Interviewer: Which surface does this minibinder cover? The target is an excinuclease ATPase subunit from Stenotrophomonas mori, possibly one domain of it.

Target: MSARLGDDISNKKTNGVGKDDATACKWAALSALIAFQDSAKQKGANAVVDLHSFYKRNAVKDPANFECHAGNIMAGVALKGTYAKTK

Starting binder: GKYRPILLSEDDFIELLDELERGSIPPPPFFAEDEEDEGMSKKAREAYRRLMAAIESGDPNKLKEVRELLRIIFEALKRQ

Predicted starting complex, target first:
Amino acid sequence: MSARLGDDISNKKTNGVGKDDATACKWAALSALIAFQDSAKQKGANAVVDLHSFYKRNAVKDPANFECHAGNIMAGVALKGTYAKTK
Amino acid sequence: GKYRPILLSEDDFIELLDELERGSIPPPPFFAEDEEDEGMSKKAREAYRRLMAAIESGDPNKLKEVRELLRIIFEALKRQ
């Protein structure tokens, strides 16, 4: 890792009405992951490092999973990540 | 109570992309969220639109890029 360019937080919610919670969760999370990638490119970064769940500002650094918190009407995914240039 | 978060692994995202390529899952309802978070919220909506357009057009390069992004992300999680 050559440099850290700052961090960012994504809080994405999607309407789960008419779909199961898992499908809504997958859409919310995938959209956030792609948004981090797009943001990294716009900032001149080539990586997003230390990406983790950050629901209600509670960091959960799971080596295999991201968390999705589903309510009655909405599913929410909160992520925090750091933009970086790596070699 | 039975409350707990849903855990999403790499397999969950790969399954979603596979189902979308087959036309097996209709798109979810729109993001009915606030418009106050212009930065990342706007990027997420744009990303969603681009993904759906790629699926409708049959563009194999966009889905391949998303699959590679997922591989890189989950590989990095294992190294934390």

Designer: It covers a largely hydrophobic helix face, including target Trp27, Leu30 and Ile34, nearby loops, and a strand edge at Phe66 and Cys68. All structures and binding effects here are computed predictions, not laboratory measurements.

Interviewer: Each trial is compared with the incumbent, the best design so far. What does I6L+P26W do?

Designer: It is computed to be neutral. Binder Leu6, like isoleucine, touches target Asp21 and Cys25 and keeps the backbone hydrogen bond to Cys68. Binder Trp26 finds no lasting partner.

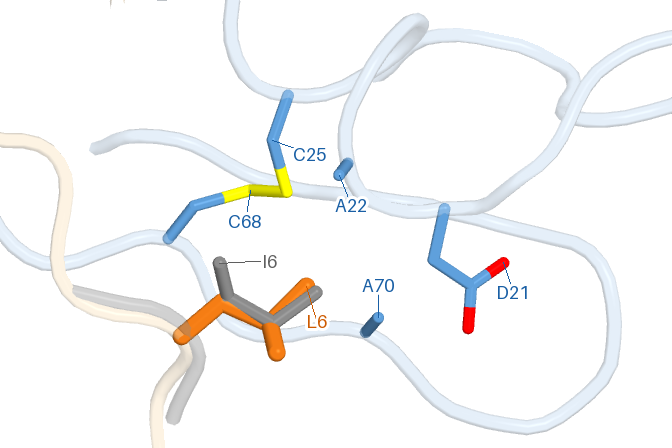
I6L near target Asp21, Cys25 and Cys68, with old side chain gray, new orange and target residues blue. These views use one predicted model apiece and draw its polar contacts as dashes; the discussion ignores those that don't recur across predictions.

Interviewer: And M40L+A44Q?

Designer: This pair is predicted to strengthen binding and becomes the incumbent. In the binder's second helix, Leu40 keeps methionine's contacts. Gln44 reaches beyond alanine, hydrogen bonding to target Ser10, Ser31 and the Ala28 backbone. An amide plausibly suits this polar pocket, though neither mutation is tested alone.

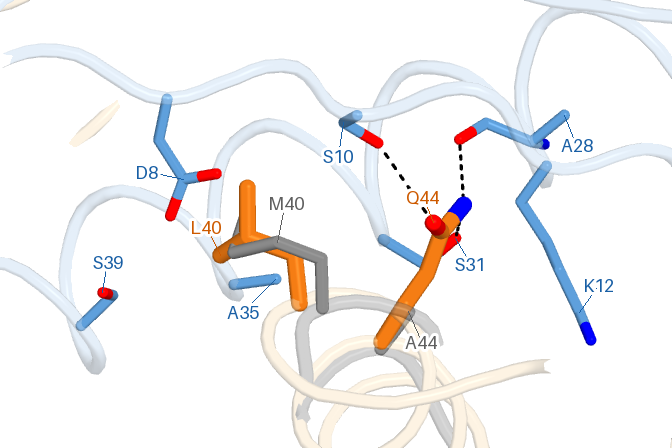
M40L+A44Q among target Ser10, Ala28, Ser31 and Ala35.

Interviewer: What about L7E+L69I?

Designer: Predicted binding hardly moves, so the incumbent stays. Binder Glu7 still touches target Asn65 but brings a like charge near Asp62. Binder Ile69 meets target Ile34 and Gln37 as leucine does.

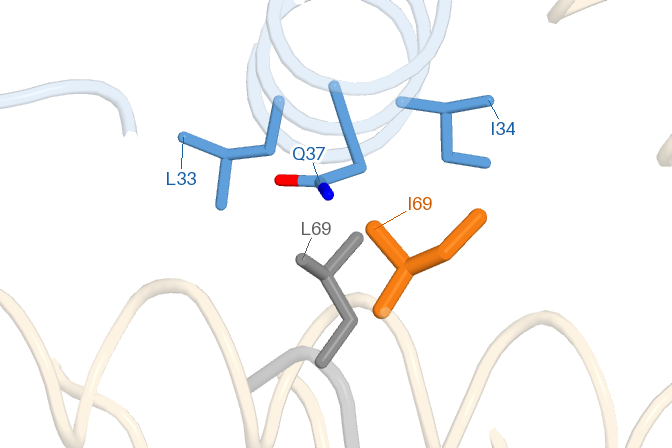
L69I beside target Leu33, Ile34 and Gln37.

Interviewer: How does I6V+F31S fare?

Designer: It is computed to be unfavorable. The shorter binder Val6 keeps its strand pairing but loses target Asp21. In the binder's loop, Ser31 gives up phenylalanine's contact with target Lys12 and only grazes Asn15. Either reduction in size could be responsible.

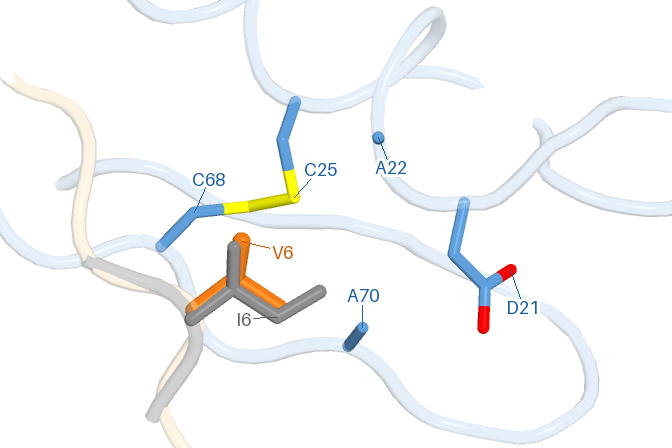
I6V near target Asp21, Cys25 and Cys68.

Interviewer: What comes of L16F+V66I?

Designer: The computed effect is neutral, and neither is kept. In the binder's first helix, Phe16 extends leucine's contact with target Lys26 to Trp27 and Leu30. However, binder Ile66 loses target Leu30, and binder Glu15 loses its salt bridge to Lys26, so gains and losses may cancel.

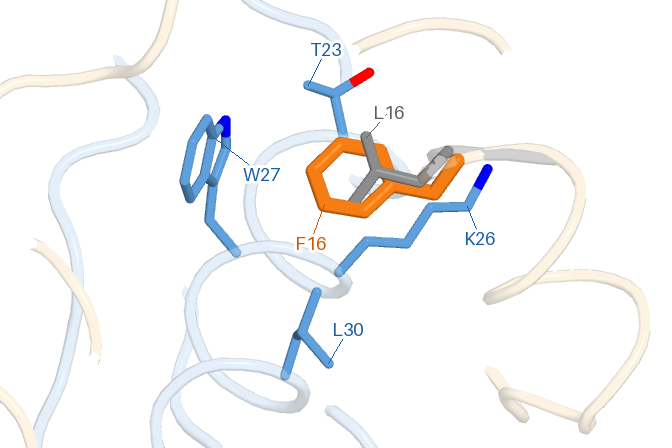
L16F against target Lys26, Trp27 and Leu30.

Interviewer: And I6R+L77K?

Designer: Binding is predicted to stay about the same. Binder Arg6 trades target Asp21 for Ala22 and keeps the backbone pairing. Binder Lys77 retains leucine's contacts with target Pro63 and Phe66, adding hydrogen bonds to the backbone of Leu51, Asp62 and Asn65, without net benefit.

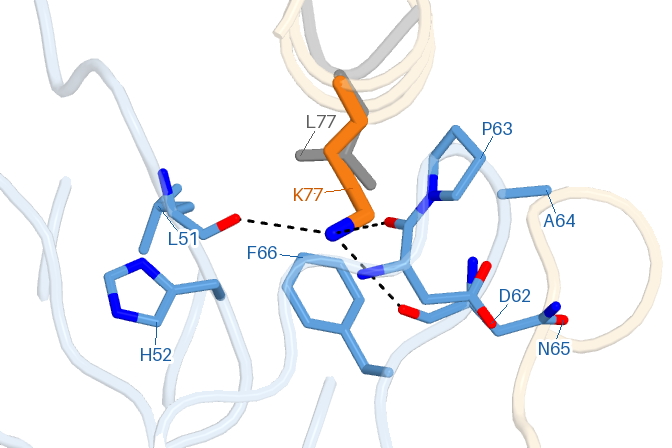
L77K among target Leu51, Asp62, Asn65 and Phe66.

Interviewer: What happens with A32F+L70F?

Designer: These mutations are predicted to weaken binding sharply. Binder Phe32 leans on target Lys12 and Thr14, where alanine only skims the loop. Binder Phe70 adds target Leu33 to Leu30, while binder Val66 loses Leu30. Crowding is possible, but the contacts do not explain so large a drop.

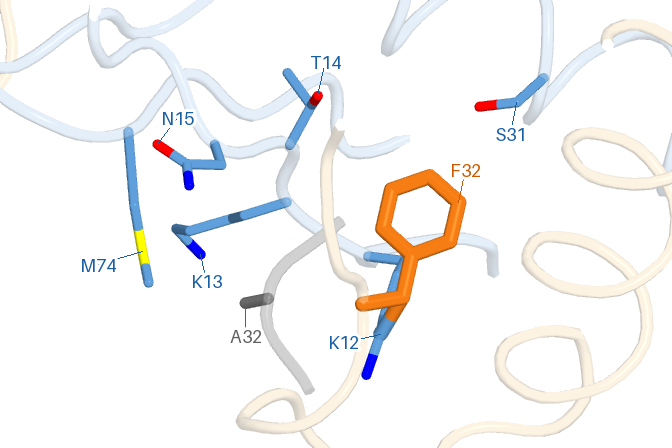
A32F beside target Lys12, Lys13, Thr14 and Asn15.

Interviewer: How about K43L+Q44A?

Designer: It is computed to be strongly unfavorable, with no reliable placement of the binder. In the incumbent, Lys43 lies along target Ala35, Asp38 and Ser39 and hydrogen bonds to Gln42. Neither new side chain can hydrogen bond. Since the starting binder docks with Ala44, suspicion falls on leucine at this polar rim, or on the combination.

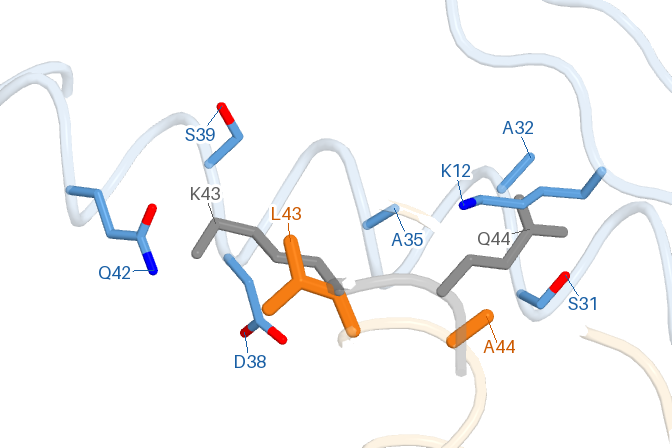
K43L+Q44A near target Ser31, Asp38, Ser39 and Gln42.

Interviewer: What does L7I+F31L give?

Designer: A large weakening of binding is predicted. Binder Ile7 still touches target Asn65, while binder Leu31 merely brushes the Lys12 loop. Both replacements of Phe31 accompany losses, suggesting its broad ring matters, though neither is isolated.

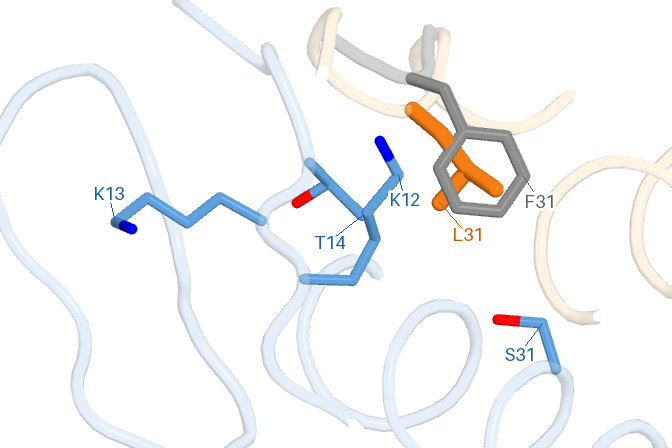
F31L near target Lys12, Lys13 and Thr14.

Interviewer: And K2P+L16F?

Designer: This is computed to be favorable and becomes the incumbent. Binder Phe16 again spans target Lys26, Trp27 and Leu30, a good setting for an aromatic ring, and this time binder Val66 keeps Leu30. Binder position 2 has no stable target contact before or after, though proline may stiffen the terminus. Given the neutral L16F+V66I trial, phenylalanine cannot take sole credit.

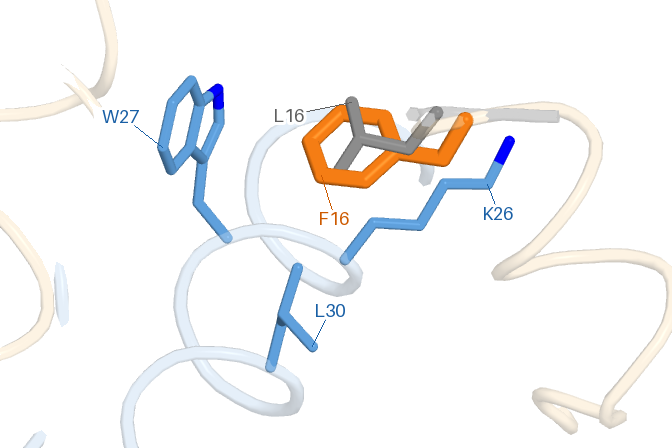
L16F with target Lys26, Trp27 and Leu30.

Interviewer: What follows from F13Y+F16H?

Designer: Binding is predicted to weaken greatly, and no dependable complex emerges. The incumbent's Phe13 covers target Ala29 and Leu30, with its Phe16 alongside. Both replacements put polar groups on this greasy patch, where shedding water is probably costly.

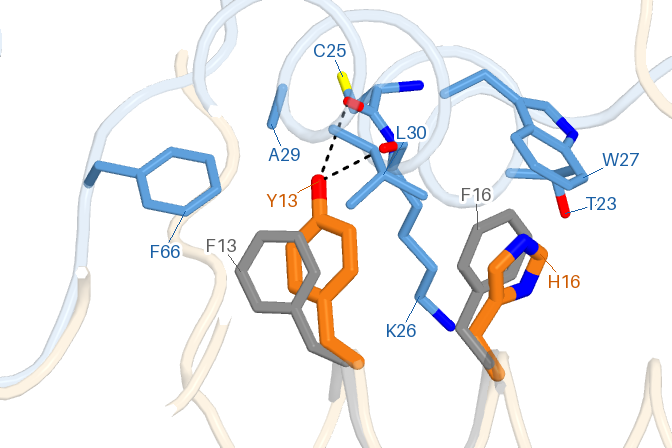
F13Y+F16H by target Lys26, Trp27, Ala29 and Leu30.

Interviewer: And F13W+R45P?

Designer: The pair is computed to be highly unfavorable, leaving the binder's position uncertain. Tryptophan may be too bulky for the site by target Ala29 and Leu30. Replacing binder Arg45 removes a like charge near target Lys12, but proline could disrupt the second helix.

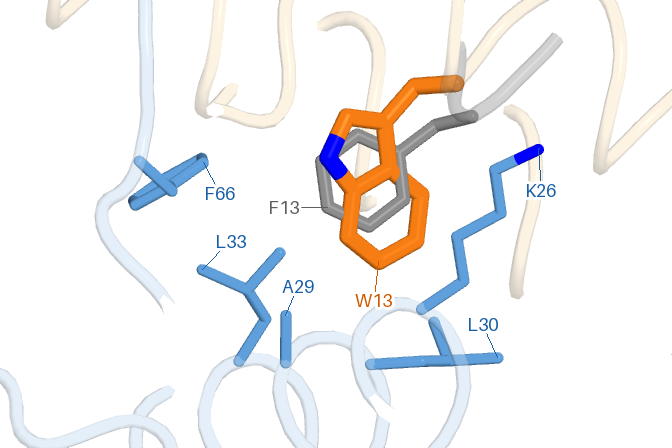
F13W near target Ala29, Leu30 and Leu33.

Interviewer: What about Y3D+L40F?

Designer: No appreciable change in binding is predicted. Binder Asp3 loses tyrosine's hydrogen bond to the target Ala70 backbone. Binder Phe40 touches target Asp8, Ser10, Ala35 and Phe36 just as leucine does, suggesting room for different hydrophobic shapes.

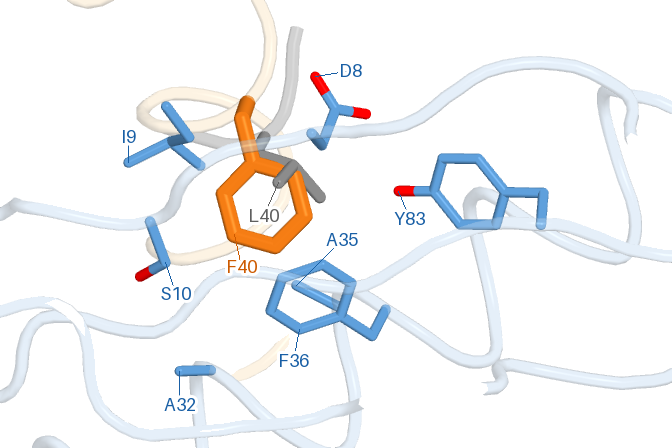
L40F among target Asp8, Ser10, Ala35 and Phe36.

Interviewer: How does P5Q+R45Y compare?

Designer: It is computed to be roughly level with the incumbent. Binder Gln5 keeps proline's contacts with target Glu67 and His69. Binder Tyr45 removes the like charge near target Lys12 but finds no partner, so that repulsion seems minor.

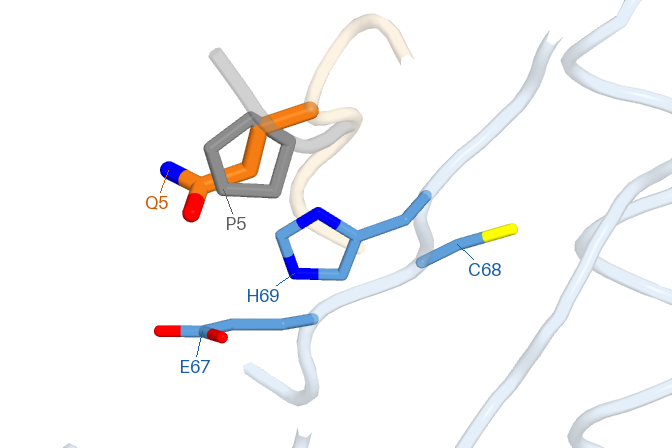
P5Q beside target Glu67, Cys68 and His69.

Interviewer: And P28V+Q44V?

Designer: Predicted binding is essentially unchanged. Binder Val28 keeps target Trp27 and adds Lys19 and Thr23. Binder Val44 forfeits glutamine's hydrogen bonds but nestles against target Lys12, Ser31, Ala32 and Ala35. Those bonds appear dispensable here, perhaps offset by nonpolar contact.

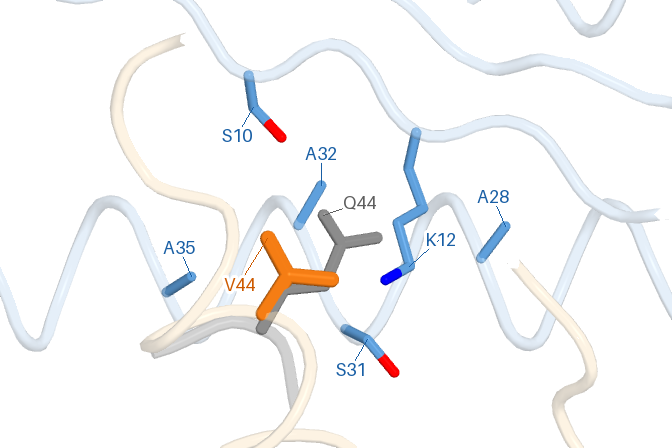
Q44V among target Lys12, Ser31, Ala32 and Ala35.

Interviewer: What does R50L+F74M do?

Designer: It is predicted to weaken binding severely, with no trustworthy docking. Leucine cannot make binder Arg50's salt bridge to target Asp38, and flexible methionine replaces the Phe74 ring that rests against target Ala64 and Phe66. Either loss could matter.

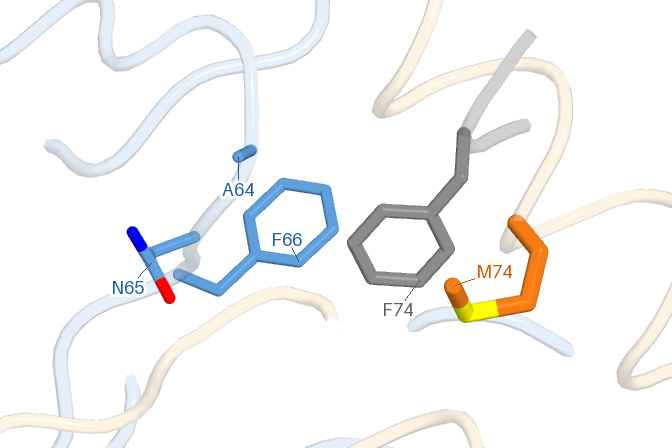
F74M, overlaid on the incumbent's pose, near target Ala64, Asn65 and Phe66.

Interviewer: Which design is best overall?

Designer: The one carrying K2P+L16F+M40L+A44Q. It is predicted to bind far more strongly than the start, with a confidently modelled interface.

Final binder: GPYRPILLSEDDFIEFLDELERGSIPPPPFFAEDEEDEGLSKKQREAYRRLMAAIESGDPNKLKEVRELLRIIFEALKRQ

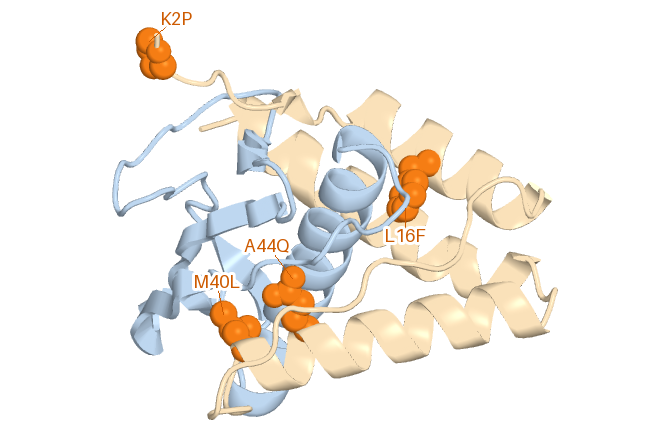
The final complex, with target pale blue, binder pale orange and changed side chains as orange spheres.

Interviewer: What does this target want from a binder?

Designer: The predictions favor hydrophobic cover for its helix, with binder Phe13 and Phe16 around target Leu30, and binder Leu20, Tyr48 and Leu51 against target Trp27. Binder positions 6 and 8 pair by backbone with the target's strand edge. Paired mutations leave individual roles uncertain, but the results support keeping binder Phe31 and Phe74, plus Lys43 and Arg50 near target Asp38. Binder position 40 accepts several hydrophobic side chains, and 44 takes glutamine or, alongside P28V, valine. The predictions discourage polar or larger rings in the central patch, added bulk at binder positions 32 and 70 together, and proline within the second helix.